Designing a minibinder against flagellar FliJ

The target is the flagellar FliJ protein from Thermodesulfobacteriota.

Target sequence: MSIRLLAIELYRAQKKVHTLSDQLENAAIKEKERLRGELRAAEAECRQLRRMIDAQKESAEDRVVFNRFLSGK

Starting binder, the first parent sequence: SLADRFRVLDVVEIALRGRTYRLYTLRDRAGRFYAALVDVERPDEILYVFAISDGEFIDPSEETYAALLAAIRAAQ

A model of the two together, with the target as the first chain:
């Protein structure tokens, strides 16, 4: 995956968090529970993507040792 | 000042293929989102600017580029 594609994906994930946070702040009471759930999910996506980025860093550092590739989390 | 046209919301460091980058997420005064990718070894340049609505790469105006750079420097 190229740095450009990683940057686009991370930007989209971060934008989603900020957009949902704004929506939650301005939401009617009946919508707040749903928006809180969506915000938690968006925050989890950012953390998962960050872990995937960090795993690529570790894999690159371990390249010579023949790769214990940790996926996903 | 130029730095006041944008606010940095997030900074994420990305290490890839032996190089380190920073991705800045910013918002202008109208509430529009931008992202700027910077190679940490060339901090006076922005490699890519992404526009808000669809994550499209843009070529910013000279004034917008300078304002983005100023905001990034102020956040450091």
């Amino acid at each position: 995956m190229s740095i450009r594609l990683l940057a686009i994906e991370l930007y989209r994930a971060q934008k989603k968090v900020h957009t949902l946070s704004d929506q939650l702040e301005n939401a009617a009471i009946k919508e707040k529970e749903r928006l809180r759930g969506e915000l938690r999910a968006a925050e989890a996506e950012c953390r998962q993507l960050r872990r995937m980025i960090d795993a690529q860093k570790e894999s690159a550092e371990d390249r010579v040792v023949f790769n214990r590739f940790l996926s996903g989390k | 000042s130029l730095a006041d046209r944008f606010r940095v919301l997030d900074v994420v460091e990305i290490a890839l293929r032996g190089r380190t980058y920073r991705l800045y997420t910013l918002r202008d005064r109208a509430g529009r989102f931008y992202a700027a990718l910077v190679d940490v070894e060339r901090p006076d340049e922005i490699l890519y600017v992404f526009a808000i609505s669809d994550g499209e790469f843009i070529d910013p105006s000279e004034e917008t580029y300078a304002a983005l750079l100023a905001a990034i420097r102020a956040a450091q």

Every structure and every verdict on binding here comes from computation rather than experiment.

Variant 1. What does T25L do in the binder's second strand, where the threonine forms a hydrogen bond with target Q14? Prediction: The modelled interface deteriorates sharply, and the binder has no reliable placement. Leucine is larger than threonine and lacks its hydroxyl, so the edit probably costs the hydrogen bond while crowding a polar partner. The parent sequence is kept.

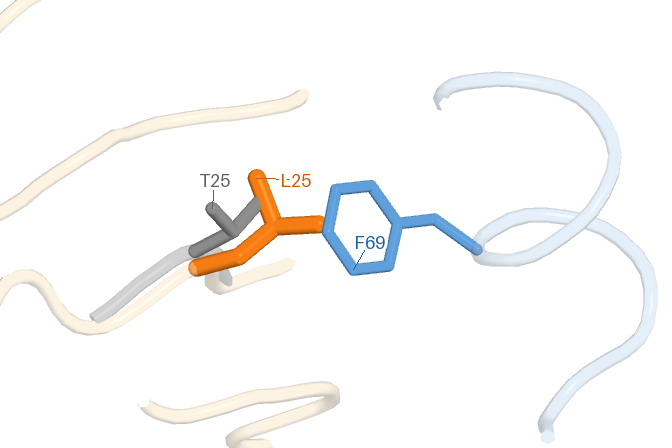
T25L and target F69, with the old binder overlaid on the new pose, the old side chain in gray, the new one in orange and the target in blue. Here and below, any dashes link polar atoms that lie close in one sampled model; the discussion ignores those that don't recur across predictions.

Variant 2. Binder R27, also in the second strand, makes a salt bridge with target D22. How does R27N fare? Prediction: It is expected to impair binding severely, so R27 stays. No dependable pose emerges. Asparagine is short and neutral, and likely offers neither the reach nor the charge to pair with the aspartate.

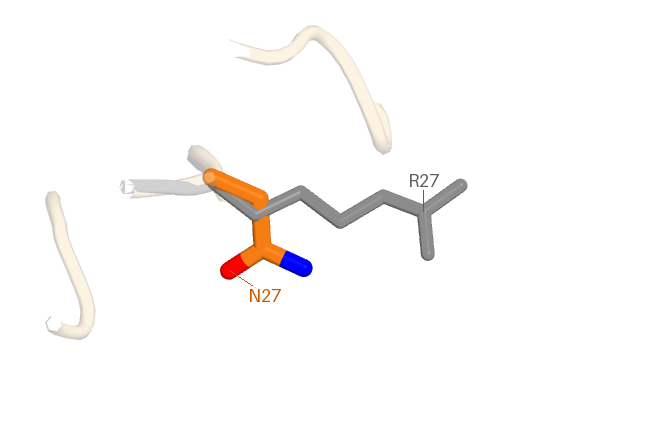
R27N, with the old binder overlaid on the new pose and no target residue near enough to draw.

Variant 3. What follows from Y48R, which replaces a fourth-strand tyrosine lying against target R4? Prediction: The modelled interface is far worse, its geometry is uncertain, and the edit is dropped. An aromatic ring gives an arginine a flat surface to rest on. The edit plausibly hurts by removing that surface, and may add repulsion between two positive charges.

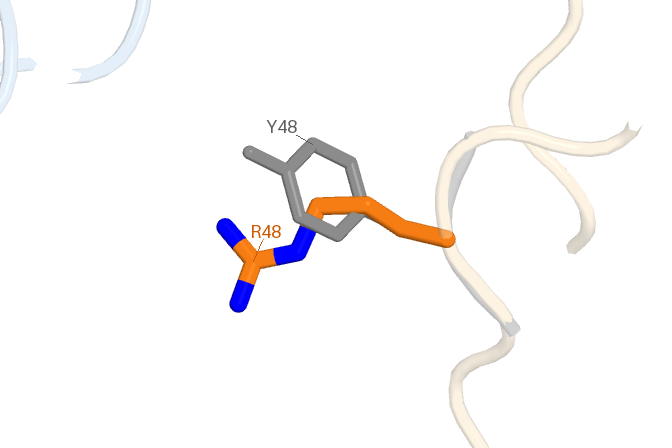
Y48R, shown by superimposing the old binder on the new pose, with no target residue in drawing range.

Variant 4. In the binder's first strand, V12 touches target L10 and R50. What is the effect of V12Y? Prediction: The modelled interface deteriorates, and valine is retained. The complex is too uncertain to assign contacts to the tyrosine, but its large ring may fit poorly where a compact side chain meets the target's leucine.

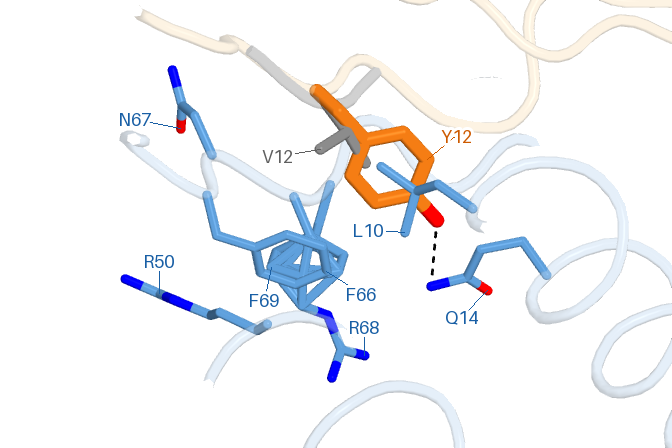
V12Y with target L10, Q14, R50, F66, N67, R68 and F69.

Variant 5. How does F50K change matters, given that this fourth-strand phenylalanine rests on target A7, I8 and Y11? Prediction: A large loss of binding is predicted, with no convincing arrangement of the two chains. These target residues form a mostly nonpolar patch, and covering it with lysine would probably trade good packing for a buried charge. F50 remains.

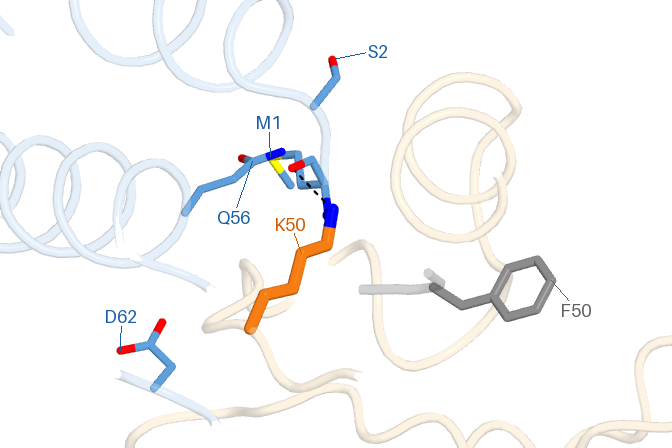
F50K with target M1, S2, Q56 and D62, the old binder overlaid on the new pose.

Variant 6. Binder Y21 sits in the second strand against target I3. What happens with Y21D? Prediction: The edit is predicted to impair binding greatly and is set aside. Where the binder sits becomes unclear. A short, charged aspartate prefers water and is likely a poor substitute for a broad ring next to isoleucine.

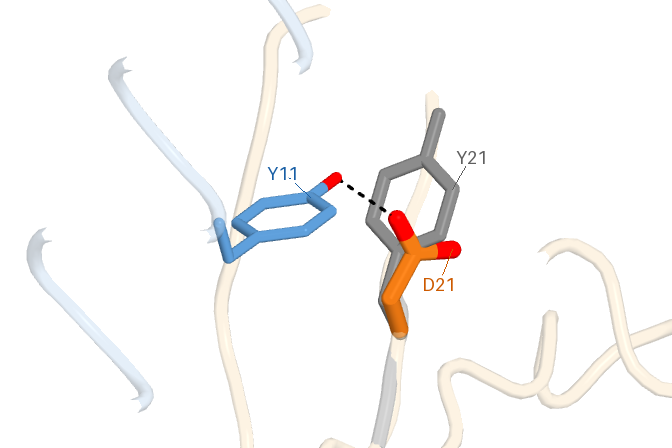
Y21D with target Y11, the old binder superimposed on the new pose.

Variant 7. What comes of L9M, at a first-strand leucine that leans on target H18? Prediction: The modelled interface deteriorates badly, leaving no trustworthy pose, and L9 is kept. Both residues are hydrophobic and similar in size, so the contacts do not explain so large an effect. Leucine's branched shape may suit the site better than a flexible methionine.

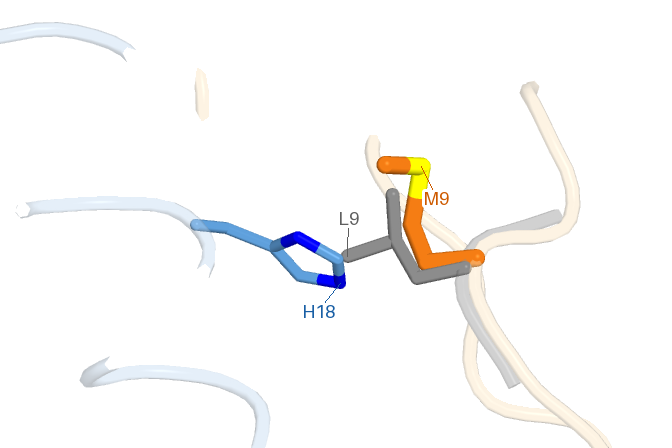
L9M with target H18, the old binder overlaid on the new pose.

Variant 8. Y21V puts valine in place of the second-strand tyrosine that contacts target I3. How does it compare with the parent sequence? Prediction: Computed binding is much poorer and the placement is unresolved, so the tyrosine stays. Since nonpolar valine fails as aspartate does, hydrophobicity alone seems insufficient, and the ring's reach or area may matter.

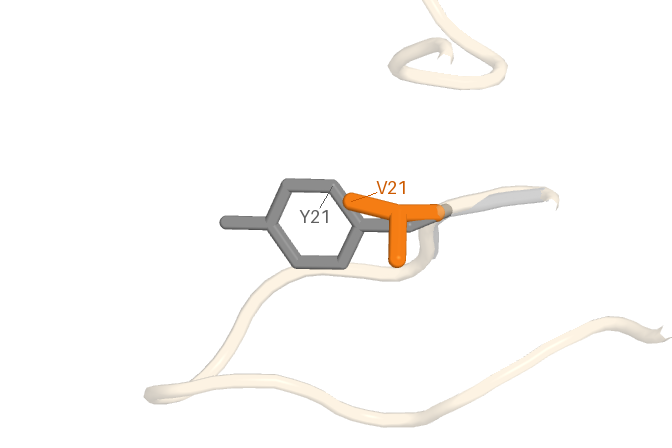
Y21V, with the old binder superimposed on the new pose and no target residue close enough to show.

Variant 9. Binder D10, in the first strand, lies against target Q14 and hydrogen-bonds to target H18. What does D10L do? Prediction: The modelled interface deteriorates steeply, and the edit is discarded. No new contacts can be read with confidence. Leucine resembles aspartate in outline, but its side chain cannot form hydrogen bonds, which suggests that the polar link to the histidine is important.

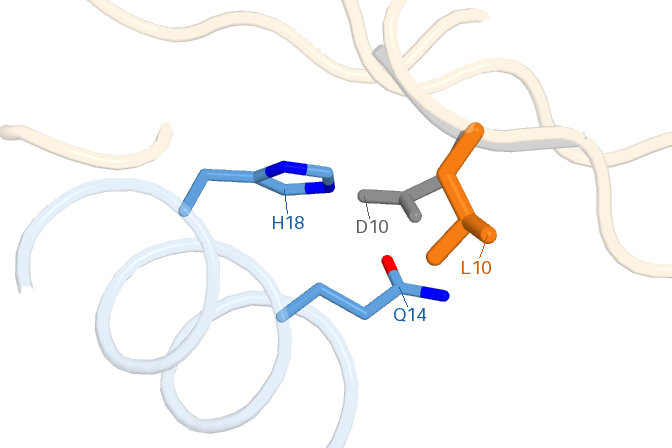
D10L with target Q14 and H18, the old binder overlaid on the new pose.

Variant 10. What about A51P, at a fourth-strand alanine that only grazes target Y11? Prediction: It is predicted to impair binding heavily, and alanine is retained. The binder finds no well-defined position. Proline lacks a backbone amide hydrogen and restricts the chain's angles, so it could distort the strand beside binder F50.

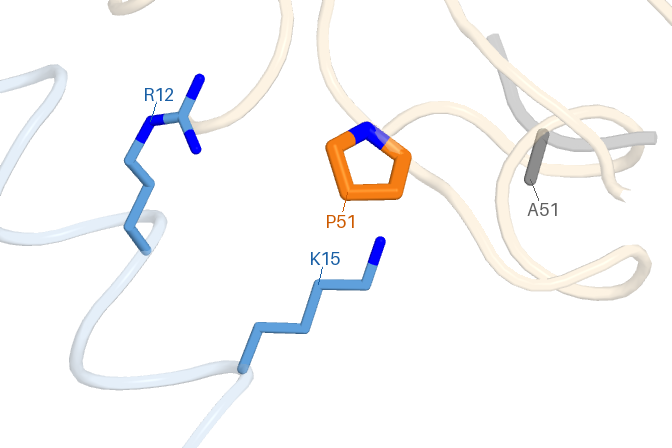
A51P with target R12 and K15, the old binder superimposed on the new pose.

Variant 11. How does the binder respond to Y21T, which swaps the second-strand ring on target I3 for a small side chain with a hydroxyl? Prediction: The modelled interface becomes far poorer, with an unreliable pose, and the parent sequence stands. Aspartate, valine and threonine differ in polarity but are all short, so the loss of the large ring is their likeliest shared fault.

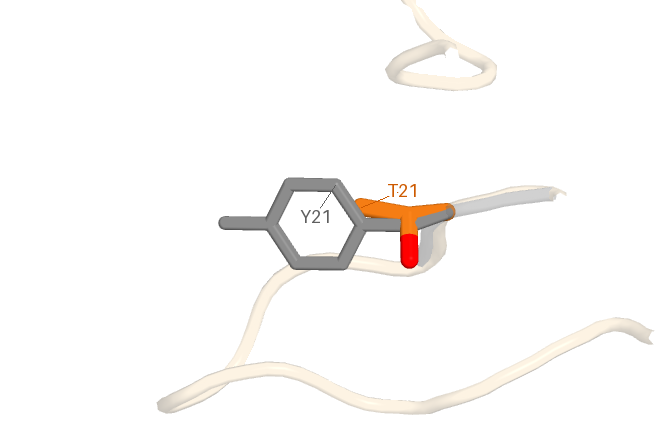
Y21T, with the old binder overlaid on the new pose and no target residue within drawing distance.

Variant 12. Binder F57, in the fifth strand, makes only glancing contact with target R4. What is the result of F57P? Prediction: The modelled interface improves, and this variant becomes the parent sequence. P57 now rests against target R4, binder E56 gains a salt bridge to the same arginine, and binder L37 gains contact with target I3. Replacing a bulky ring with a compact, rigid proline may reshape this stretch so that it sits better against the start of the target helix.

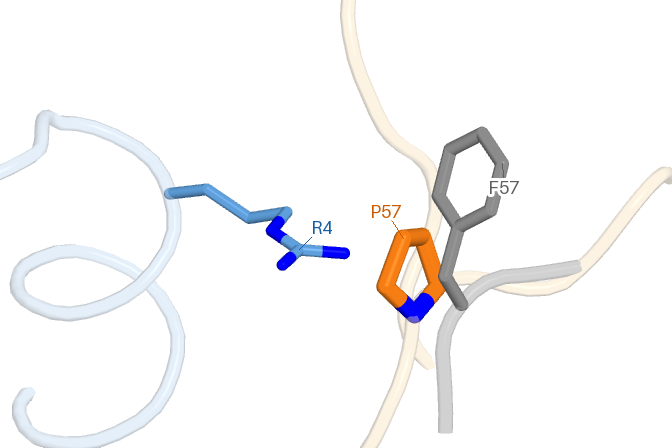
F57P with target R4.

Variant 13. In the third strand, binder F33 nestles against target Y11, K15 and H18 and shares a backbone hydrogen bond with that tyrosine. What does F33W bring? Prediction: Binding is predicted to suffer greatly, so F33 is kept. The resulting pose is doubtful. Tryptophan preserves aromatic character, but its double ring may be the wrong size or shape for the space among these side chains.

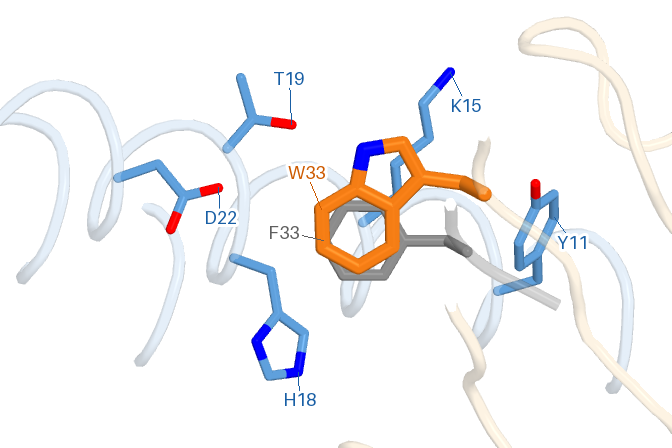
F33W with target Y11, K15, H18, T19 and D22.

Variant 14. In the current parent sequence, fourth-strand A51 has a backbone hydrogen bond with target Y11. How does A51L turn out? Prediction: The modelled interface deteriorates drastically, no credible complex results, and the edit is rejected. Leucine can make the same backbone bonds as alanine, so its bulk is the likelier problem. Together with the proline result, this suggests a position with little tolerance for a change of shape.

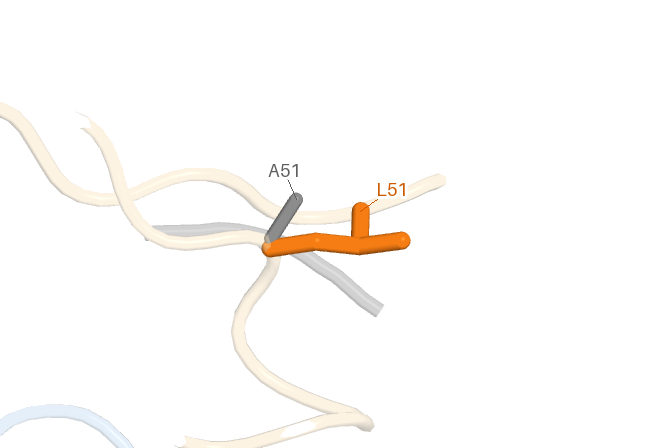
A51L, with the old binder superimposed on the new pose and no target residue near enough to include.

Variant 15. What happens when Y48A trims the fourth-strand side chain that meets target R4 to a methyl group? Prediction: The edit is predicted to impair binding strongly and leaves the docking uncertain. Y48 stays. Alanine adds no charge, so repulsion cannot account for both edits at this position, and the missing aromatic surface is the simpler explanation.

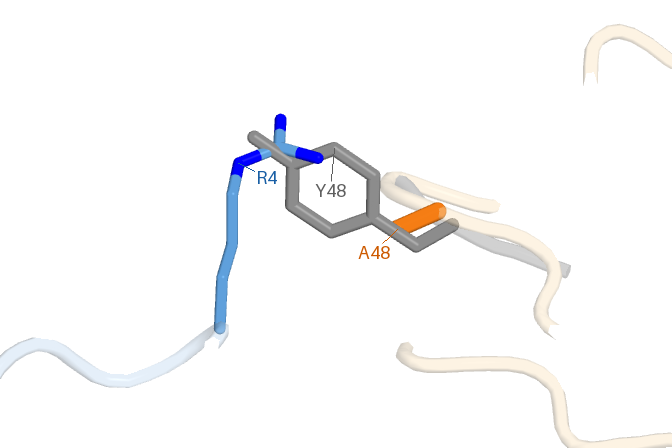
Y48A with target R4.

Variant 16. Binder D54, in a loop, has a backbone hydrogen bond with target R12 and a salt bridge with target K15. Where does D54H lead? Prediction: The modelled interface is much worse, with no secure placement, and aspartate is retained. Histidine is bulkier and carries no negative charge, so it probably forfeits the attraction to this basic patch.

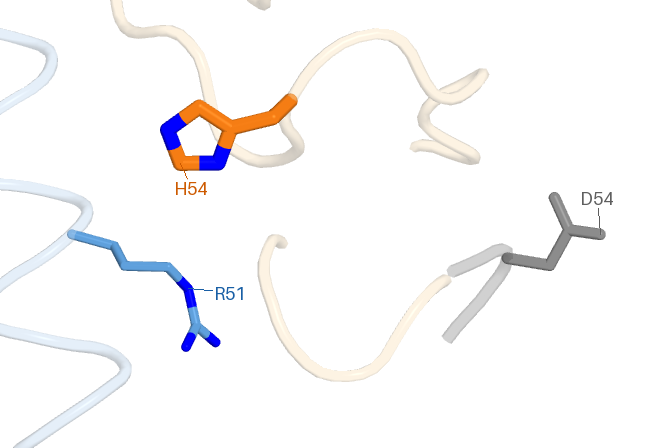
D54H with target R51, the old binder overlaid on the new pose.

Variant 17. What is the effect of F33K, at the third-strand residue that touches target Y11, K15 and H18 and has a backbone hydrogen bond with the first of them? Prediction: Predicted binding falls a long way, and the parent sequence is unchanged. The lysine's contacts cannot be trusted, though its charge could be unwelcome near target K15. With tryptophan also failing, the site appears to favor a ring of phenylalanine's size.

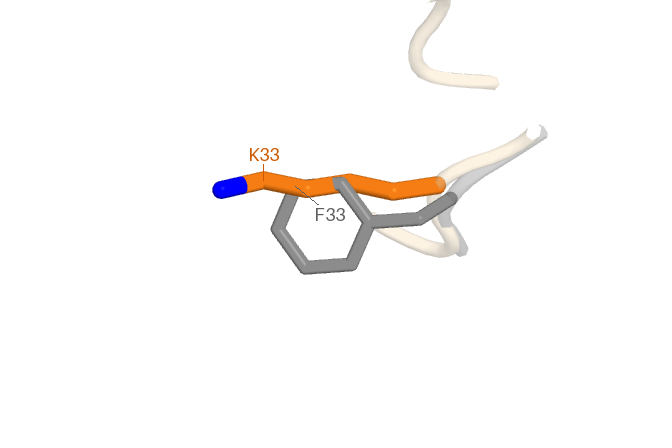
F33K, with the old binder overlaid on the new pose and no target residue close enough to appear.

Variant 18. Loop residue I52 of the current parent sequence just brushes target Y11 and K15. What does removing its side chain with I52G do? Prediction: The edit is predicted to improve binding and is carried forward alongside F57P. G52 makes a backbone hydrogen bond to target Y11, while binder L23 and F50 lose their packing against that tyrosine. Glycine allows backbone angles that isoleucine resists, which may let the loop settle into a better position for the bond.

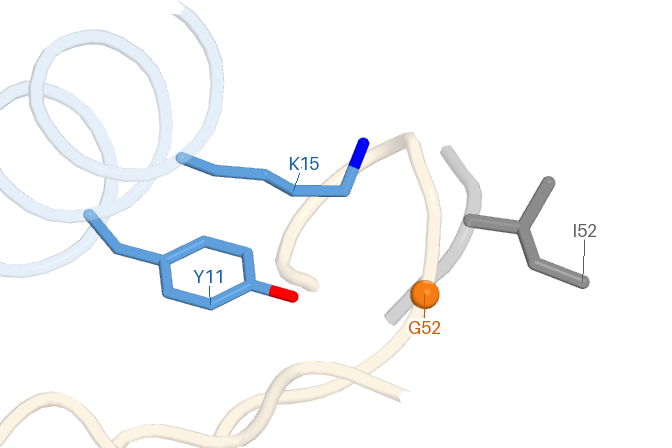
I52G with target Y11 and K15.

Variant 19. In the same binder loop, S53 has only marginal contact with target R12 and K15. How does S53D fare? Prediction: The modelled interface improves, and the edit joins the parent sequence. D53 forms a salt bridge with target K15. Elsewhere, binder F50 gains contact with target R4 as binder P57 loses it. The benefit most likely comes from placing a negative charge opposite a positive part of the helix.

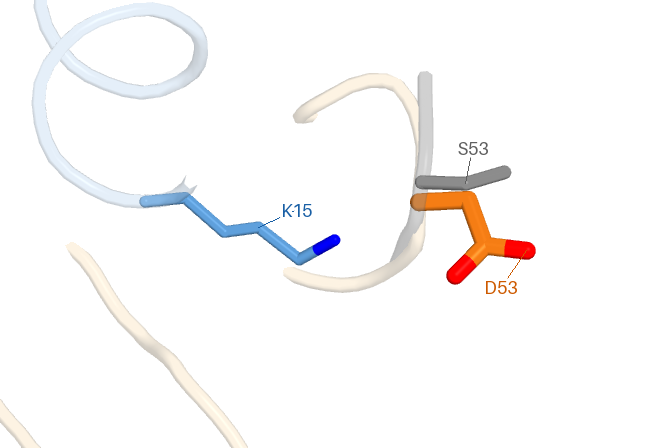
S53D with target K15.

The best design overall combines F57P, I52G and S53D. Its interface is modelled with confidence and is predicted to be far better than that of the starting binder.

Final sequence: SLADRFRVLDVVEIALRGRTYRLYTLRDRAGRFYAALVDVERPDEILYVFAGDDGEPIDPSEETYAALLAAIRAAQ

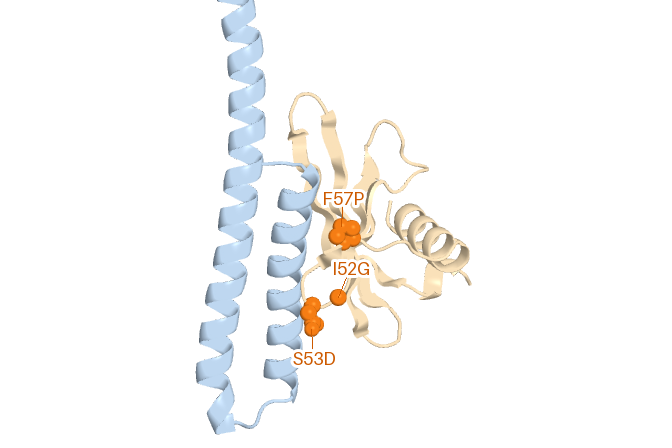
The whole final complex, with the target in pale blue, the binder in pale orange and the side chains that differ from the start as orange spheres.

What does this target want from a binder? The predictions favor a sheet that lays nonpolar side chains of well-matched size along the target's N-terminal helix. Aromatic residues appear central: binder Y21 on target I3, Y48 on target R4, F50 on target R4, A7 and I8, and F33 among target Y11, K15 and H18. Beside them, binder L9 on target H18 and V12 on target L10 are preferred to the methionine and tyrosine tried in their places.

The predictions also favor specific polar partners. Binder T25 and D10 supply hydrogen bonds to target Q14 and H18 respectively, and binder R27 supplies a positive charge for target D22. The binder loop facing target Y11, R12 and K15 does best with glycine at 52 and aspartates at 53 and 54, although D53 is the one holding the salt bridge in the final model.

The edits to avoid, by these predictions, are those that shrink the interface rings at 21 and 48, put charge at any of the aromatic positions above, strip the polar partners of their bonding groups, or add bulk at binder positions 12, 33 and 51. Proline depends on its setting: it is favored at binder position 57 and strongly disfavored at 51.